Tuning an antibody against HypA

The starting design is an antibody Fv modelled against the hydrogenase maturation factor HypA from Eubacteriales. Its VH loops lie across a largely hydrophobic helical surface and reach the adjoining loops, while VL touches the target's first helix.

Target sequence: MHEISVVYDAIRIASENGQKNNIKSINKIFMRIGEFSCINEKSLNFAFDLLKKDTICEDASIIVETIKAKSLCNYCNEEFFIDYTNKICPKCKRHSSNIIGGHEILVWKIEGE

Starting design: VH: QVQLVQSGAEVKKPGASVKVSCKASGYTFTNRFINWMRQAPGQGLEWMGWILPGFGETTYADKFQGRVTFTLDTSISTAYMELSRLRSDDTAVYYCARLYWGRYFTGILDIWGQGTLVTVSS VL: DVVMTQSPLSLPVTLGQPASISCRSSQSLSQGDGGITLHWYLQKPGQSPQLLIYEISNRFSGVPDRFSGSGSGTDFTLKISRVEAEDVGVYYCMQSRGLLYTFGQGTKLEIK

This is the structural model for those sequences.
């Protein structure tokens, strides 16, 4: 399950930072997750609740910022937001396959005591 | 009290399969990975892989990929390891062990089953 | 894959004397600057392995204080300050980085 490996890496990163900085407890793990990353947030949280037990992250929550998918029109050279059903450039009405955002999966901030 | 109890010894011919069981008690079975190891006579410990009972997610060591399968019966808190196309060098004691995360998520094998001898002979 | 190398592989010791077992990893086991994914197990004759030391230096419940672990990066050591008859068995280091486990070859401790 893709969510399990994502959560495993998030907890590993938080635990490394906690150990390095002598943090007693991790309270929040901040993630940026793109719309096209194939990550289900409910499944992510379920996996996190299962894997965090007995760790420095036991009392932590994952805070997800969803990153909207974007494309760059090769004809108009303009960025525009897309989804699975609409990848048409609003200016020239051509289909765009130049996706420049929406696949992000990263931990960008960790808070703890 | 936390315990892992394995099935009894087995004798198999080359080319057969074996299925070893590992019954857990004293903790919430679905919350902990079960790891499988083996130890050939007079040799060291060798990790075979793990399964997460809550998800059924598995990882197999490269050496065993394609020959080993981990399965579960969560209704009886039991994990299974099946090794196929047995060879004489698969003769070993097979162990299950529970994963305990540890404070810094290091993945410690804290409770081990008693071991199951599998003998592969002509 | 991380390879774990133990030395010595055979360790005859006189009762009451110290013993030292070395374990070296092919890759750093650091988790950040304070690598802790190295653990020690003891397998007594006819028994399953049992956890002895976890996260380099922490004694598991019931383990006597004559056992100690140390090390960092790629080099780790288990010490027994004063060997007793009950310490006979095979000692394994194990690394757990990435939940891809590797054991050392084992060190057989025997009483001379």
């Amino acid at each position: 399950m893709h969510e399990i490996s994502v959560v495993y890496d998030a907890i590993r990163i938080a635990s490394e930072n906690g150990q390095k900085n002598n943090i007693k407890s991790i309270n929040k793990i901040f993630m940026r997750i793109g719309e096209f990353s194939c990550i289900n947030e409910k499944s992510l949280n379920f996996a996190f609740d299962l894997l965090k037990k007995d760790t420095i992250c036991e009392d932590a929550s994952i805070i997800v910022e969803t990153i909207k998918a974007k494309s760059l029109c090769n004809y108009c050279n303009e960025e525009f937001f897309i989804d699975y059903t609409n990848k048409i450039c609003p200016k020239c009405k051509r289909h765009s396959s130049n996706i420049i955002g929406g696949h992000e999966i990263l931990v960008w901030k960790i808070e703890g005591e | 009290q936390v315990q892992l109890v394995q099935s009894g010894a087995e004798v198999k011919k080359p080319g057969a399969s074996v299925k070893v069981s590992c019954k857990a008690s004293g903790y919430t079975f679905t919350n902990r990975f079960i790891n499988w190891m083996r130890q050939a006579p007079g040799q060291g410990l060798e990790w075979m892989g793990w399964i997460l009972p809550g998800f059924g997610e598995t990882t197999y060591a490269d050496k065993f990929q394609g020959r080993v399968t981990f399965t579960l019966d969560t209704s009886i808190s039991t994990a299974y390891m099946e090794l196929s196309r047995l060879r004489s060098d698969d003769t070993a004691v097979y162990y299950c062990a529970r994963l305990y995360w540890g404070r810094y998520f290091t993945g410690i094998l804290d409770i081990w089953g008693q071991g199951t001898l599998v003998t592969v002979s002509s | 894959d991380v390879v774990m190398t133990q030395s010595p592989l055979s360790l005859p010791v006189t009762l009451g004397q110290p013993a030292s077992i070395s374990c070296r990893s092919s890759q750093s086991l650091s988790q950040g600057d304070g690598g802790i994914t190295l653990h020690w197990y003891l397998q007594k004759p006819g028994q399953s392995p049992q956890l002895l030391i976890y996260e380099i230096s922490n004694r598991f419940s019931g383990v006597p204080d004559r056992f100690s672990g140390s090390g960092s990066g790629t080099d780790f050591t288990l010490k027994i300050s004063r060997v007793e008859a009950e310490d006979v068995g095979v000692y394994y280091c194990m690394q757990s980085r990435g939940l891809l486990y590797t054991f050392g070859q084992g060190t057989k401790l025997e009483i001379k």

All structures and outcomes here are computed predictions, judged at the interface, and none is measured. Numbering runs sequentially along each chain, and antibody residues are marked VH or VL.

VH Phe33, Leu52, Phe55 and Trp101 cover a patch around target Ile4, Phe46, Leu50 and Leu51. VH Phe105 rests against target Tyr8 and Ile11, and VH Arg32 pairs with target Asp54. Each variant is compared with the parent sequence, the best design so far, and its mutations are kept only if it scores above that parent.

What does VL Gly98→Asp do, at a CDR-L3 glycine whose backbone hydrogen-bonds to target Tyr8? The variant scores about level with the parent sequence, which stays. The aspartate only grazes that tyrosine, and contacts with target Leu50 and Glu16 disappear elsewhere, apparently at little net cost.

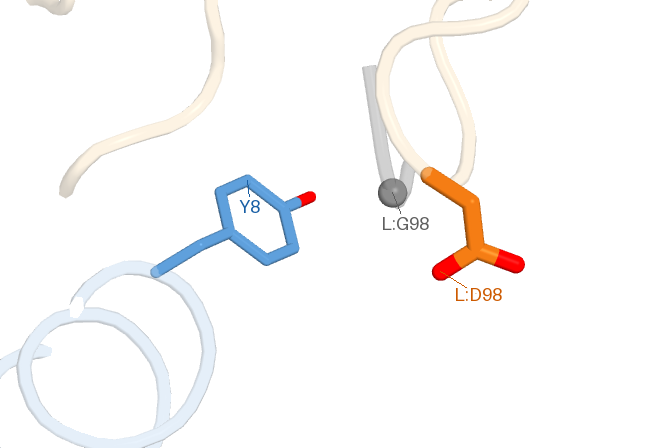
VL Gly98→Asp beside target Tyr8, with the old side chain gray, the new one orange and target residues blue. Dashes in these pictures mark polar contacts in a single prediction; the discussion ignores those that don't recur across predictions.

What if VL Gly98→Lys is paired with VH Gly102→Glu, at a CDR-H3 glycine that brushes target Asp54 and Thr55? This variant scores far below the parent sequence, and the antibody cannot be placed reliably. A glutamate near target Asp54 may be crowded or repelled, though either mutation could be responsible.

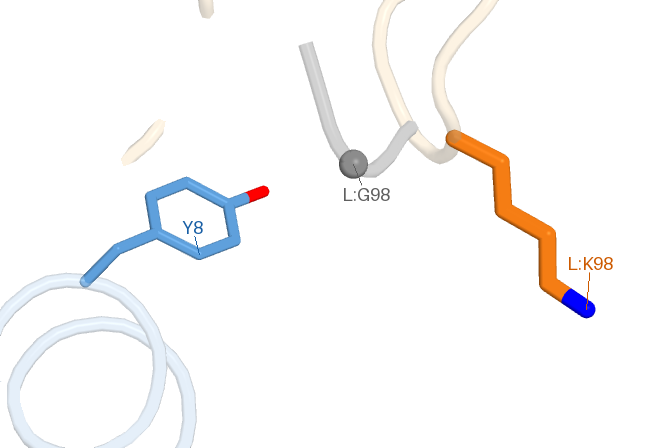
VL Gly98→Lys with target Tyr8, the variant overlaid on the parent's pose.

How does the same VH glycine respond to an uncharged replacement alone, VH Gly102→Leu? The mutation is expected to reduce affinity greatly, and no dependable binding mode emerges. Since both replacements accompany a large drop, the loop probably needs glycine's small size or backbone freedom here.

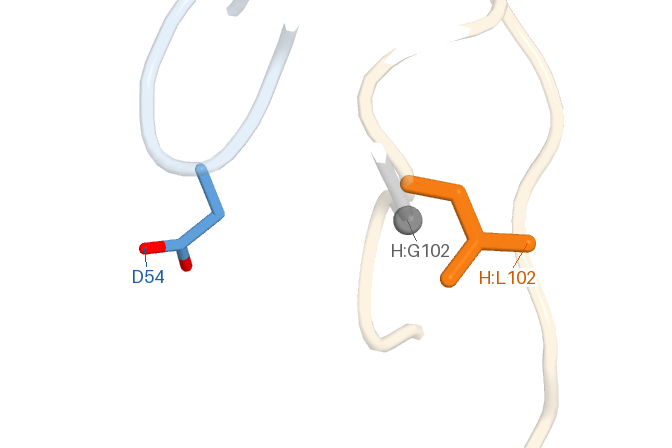
VH Gly102→Leu with target Asp54, the variant overlaid on the parent's pose.

What follows from VH Arg32→Gly, at the CDR-H1 arginine that forms a salt bridge with target Asp54? The variant falls far below the parent sequence, with no trustworthy model of the complex. The charge pair likely helps position the antibody, although glycine may also loosen the loop.

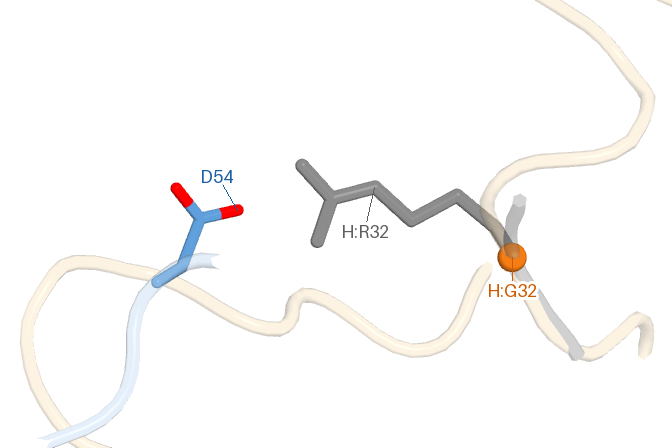
VH Arg32→Gly with target Asp54, the variant overlaid on the parent's pose.

How do VH Trp101→Leu and VH Tyr104→Phe fare together? The tryptophan lies against target Leu51 and Thr55 and hydrogen-bonds to the Leu51 backbone, while the tyrosine touches target Gln19. The pair is expected to reduce affinity sharply, and its placement is uncertain. Both new side chains lack hydrogen-bonding groups, and leucine offers less surface than tryptophan, but these possible costs cannot be separated.

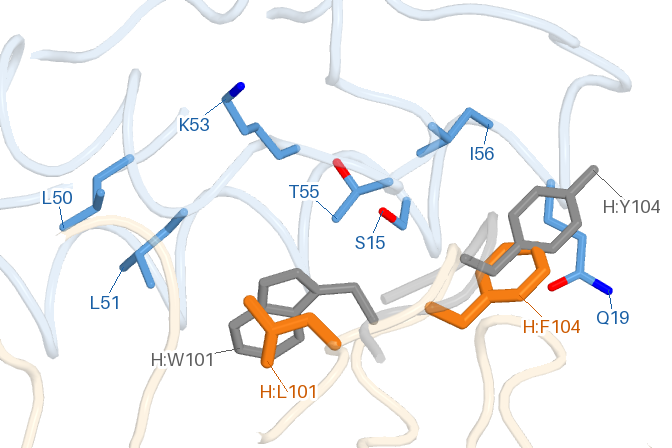
VH Trp101→Leu and VH Tyr104→Phe among target Ser15, Gln19, Leu50, Leu51, Lys53, Thr55 and Ile56.

What about VH Arg32→Ser with VH Arg103→Gly? The first arginine supplies the salt bridge, and the second hydrogen-bonds to the backbones of target Lys24 and Ile56 while leaning on Ile56. The variant scores far below the parent sequence and finds no convincing position. Losing the salt bridge might suffice, as the earlier glycine replacement suggests, so the share due to VH Arg103 is unknown.

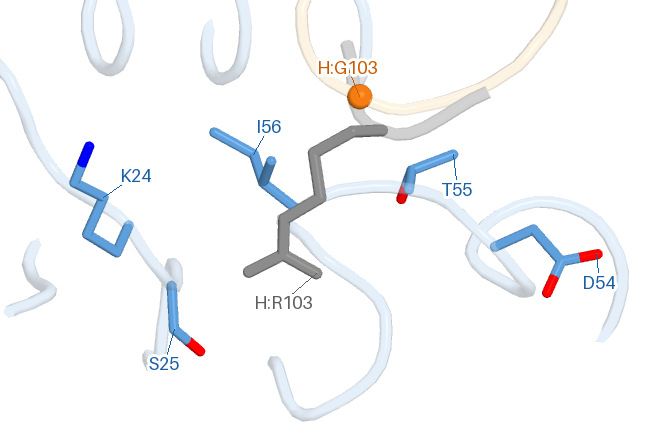
VH Arg103→Gly near target Lys24, Ser25, Asp54, Thr55 and Ile56.

What happens with VH Glu57→Val and VH Phe105→Tyr? The glutamate hydrogen-bonds to the backbone of target Met1 and touches Met1 and Ile4. The phenylalanine sits among target Tyr8, Ile11, Arg12 and Thr55. A large reduction in affinity is expected, and the model gives no reliable contacts. Valine cannot make the side-chain hydrogen bond, and tyrosine's hydroxyl may fit poorly in a partly nonpolar site.

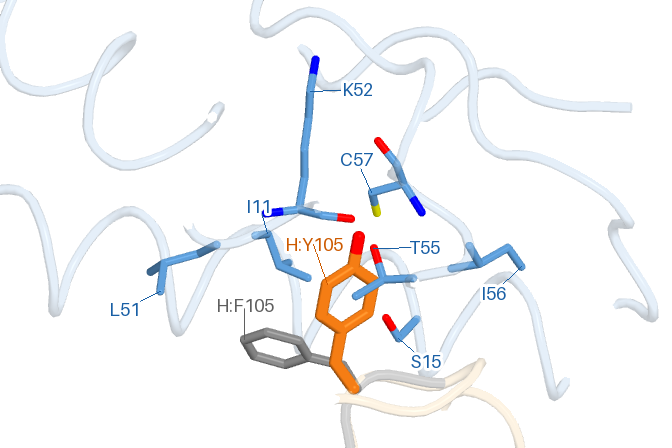
VH Phe105→Tyr with target Ile11, Ser15, Leu51, Lys52, Thr55, Ile56 and Cys57, the variant overlaid on the parent's pose.

What does VL Leu29→Ser do, at a CDR-L1 position with no consistent target contact? It is expected to enhance affinity, and the variant becomes the parent sequence. Serine makes no consistent contact either, but VH Phe33 now reaches target Ile4 and VH Leu52 reaches target Leu51. Meanwhile VH Tyr100, VH Trp101 and VL Gln31 let go of target Asp54, Thr55 and Glu16, respectively. The benefit seems indirect, perhaps a change in the loop that lets VH settle onto the hydrophobic patch.

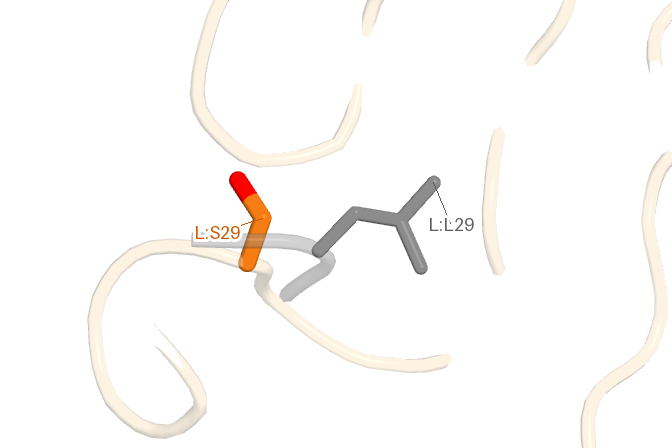
VL Leu29→Ser, with the old binder overlaid on the new pose and no target residue near enough to draw.

How does VH Phe105→Asn fare, replacing the ring beside target Tyr8, Ile11, Arg12 and Thr55? It scores far below the parent sequence, leaving the binding mode unresolved. A small polar amide probably cannot replace the ring's broad nonpolar packing, and here no second mutation clouds the result.

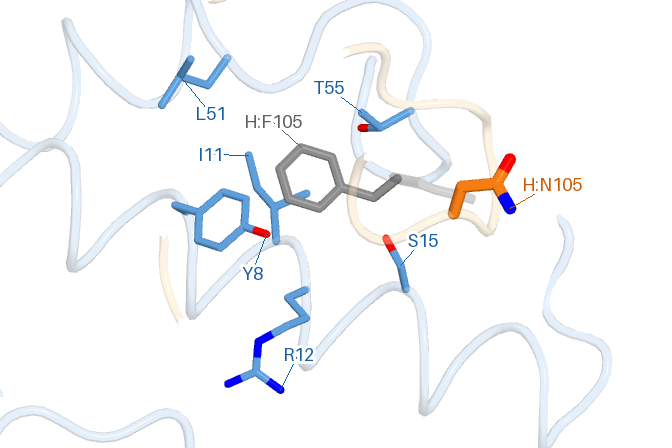
VH Phe105→Asn among target Tyr8, Ile11, Arg12, Ser15, Leu51 and Thr55.

What comes of VH Gly107→Pro with VL Tyr101→Lys? The glycine only skims target Tyr8, and the VL tyrosine has no persistent target contact. This variant scores above the parent sequence, so both mutations are carried forward. Proline now packs against target Tyr8, while lysine forms no lasting contact. Proline's ring suits an aromatic neighbor and may stiffen CDR-H3, but an indirect contribution from lysine remains possible.

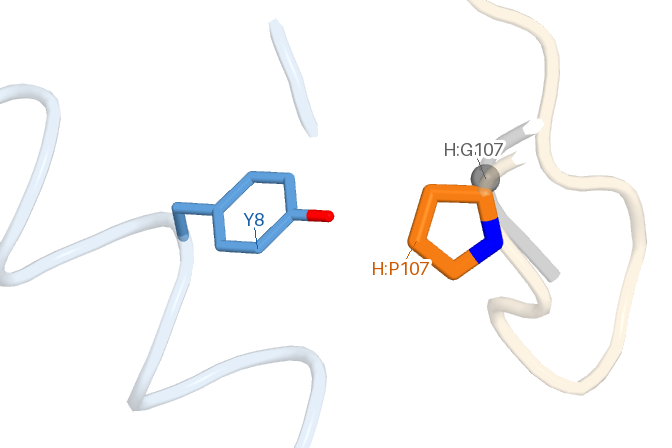
VH Gly107→Pro beside target Tyr8.

What is the effect of VH Phe55→Tyr with VL Leu99→Trp? The phenylalanine contacts target Ile4, Phe46 and Ala47, and the leucine contacts target Tyr8. The pair is expected to reduce affinity. Both replacements keep those partners, tryptophan adds target Ser5, and CDR-H3 gains contacts with target Tyr8 and Thr55. However, VH Asn31, Phe33 and Leu52 lose target Leu50, Ile4 and Leu51, respectively. Poorer coverage of the hydrophobic patch may outweigh the gains.

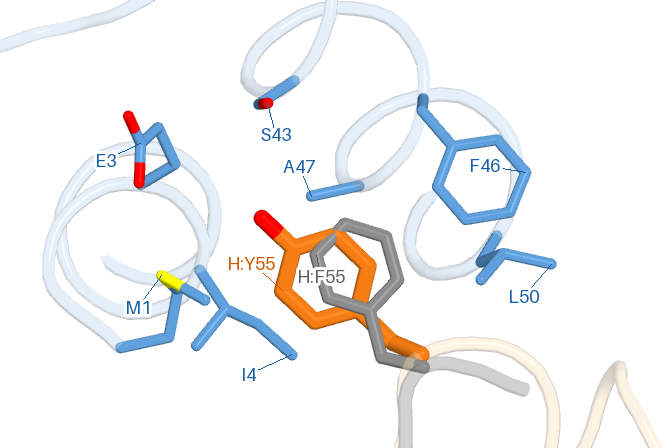
VH Phe55→Tyr among target Met1, Glu3, Ile4, Ser43, Phe46, Ala47 and Leu50.

How do VH Leu52→Ile and VL Gly35→Trp perform? The leucine touches target Ile4 and Leu51, while the glycine just reaches target Arg12. The variant scores far below the parent sequence. Isoleucine keeps only target Ile4, and tryptophan spreads over target Arg12, Ser15 and Glu16. CDR-H3 again gains contacts with target Tyr8 and Thr55, but VH Arg103 loses its backbone bond to target Asp54, and VH Asn31 and Phe33 lose target Leu50 and Ile4. Either isoleucine's branching or tryptophan's bulk could be shifting the fit.

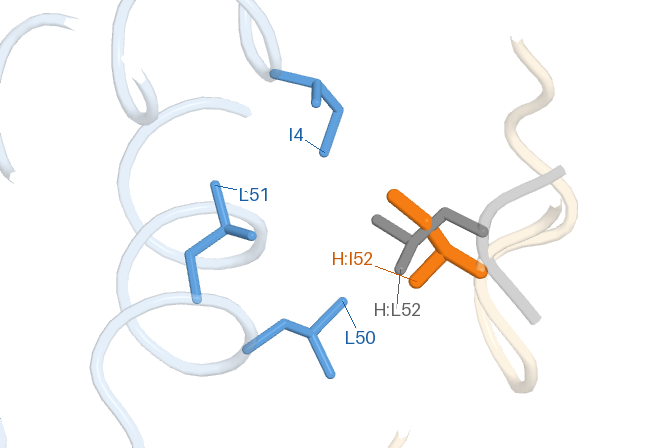
VH Leu52→Ile with target Ile4, Leu50 and Leu51.

What if VH Glu57→Val, at the contact with target Met1 and Ile4, is combined with VL Gly98→Tyr, at a glycine that now only grazes target Tyr8? The combination is expected to reduce affinity. Valine keeps target Ile4 but loses Met1 and its hydrogen bond, and the new tyrosine finds no stable partner. VH gains contacts with target Tyr8, Leu50 and Thr55 while giving up some with Ile4 and Leu51. The missing hydrogen bond is a plausible cost in both valine variants, though neither isolates it.

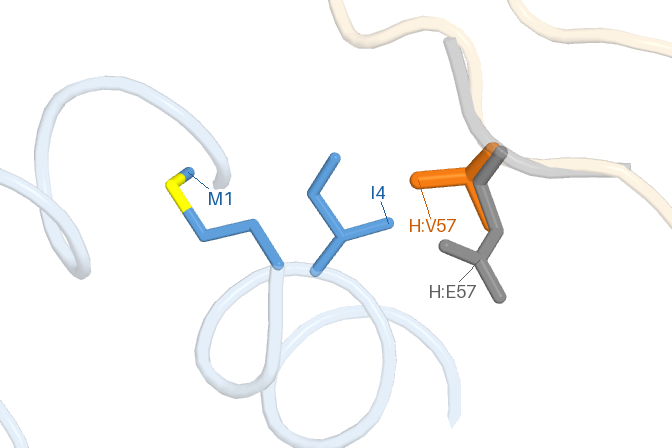
VH Glu57→Val with target Met1 and Ile4, the old binder overlaid on the new pose.

What does VH Glu57→Trp do alongside VL Gly34→Trp? The glutamate bonds to the backbone of target Met1, and the glycine's backbone bonds to target Arg12. The variant scores below the parent sequence. VH Trp57 covers target Met1, Ile4, Phe46 and Ala47, VL Trp34 meets target Asp9, and VH Phe55 gains target Leu50. Both hydrogen bonds are gone, however, and the added packing apparently does not compensate.

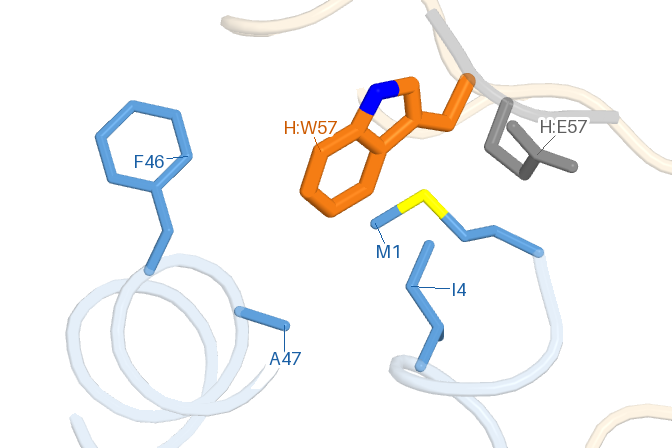
VH Glu57→Trp with target Met1, Ile4, Phe46 and Ala47.

The best design overall carries VL Leu29→Ser, VH Gly107→Pro and VL Tyr101→Lys. It scores far above the starting design, and its interface is predicted with confidence.

Final design: VH: QVQLVQSGAEVKKPGASVKVSCKASGYTFTNRFINWMRQAPGQGLEWMGWILPGFGETTYADKFQGRVTFTLDTSISTAYMELSRLRSDDTAVYYCARLYWGRYFTPILDIWGQGTLVTVSS VL: DVVMTQSPLSLPVTLGQPASISCRSSQSSSQGDGGITLHWYLQKPGQSPQLLIYEISNRFSGVPDRFSGSGSGTDFTLKISRVEAEDVGVYYCMQSRGLLKTFGQGTKLEIK

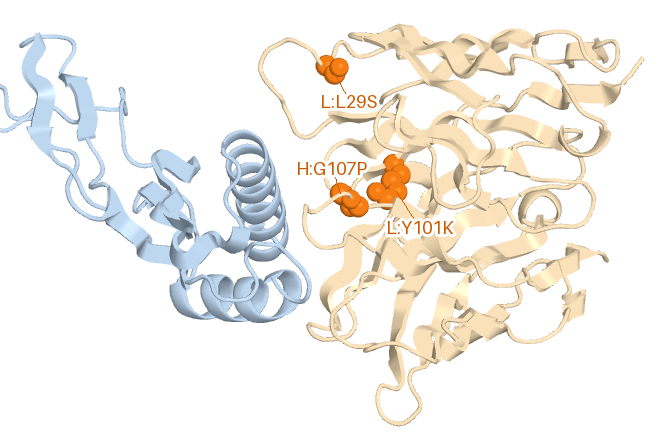
The final complex, with the target pale blue, the binder pale orange and side chains that differ from the start as orange spheres.

Against HypA, the predictions favor a hydrophobic center with well-placed polar contacts around it. VH Phe33, Trp50, Leu52, Phe55 and Trp101 supply nonpolar surface for target Ile4, Phe46, Ala47 and Leu51. Single mutations most clearly support phenylalanine at VH 105 beside target Tyr8 and Ile11, arginine at VH 32 opposite target Asp54, and glycine at VH 102. Paired mutations suggest, less firmly, keeping the hydrogen bonds of VH Glu57, VH Arg103 and VL Gly34.

The predictions also favor serine at VL 29, which lacks a consistent target contact, and proline at VH 107 against target Tyr8 together with lysine at VL 101. They argue against making the central phenylalanines more polar or adding bulky aromatics in the VL loops, since every variant that does so scores below its parent, even when it makes new contacts.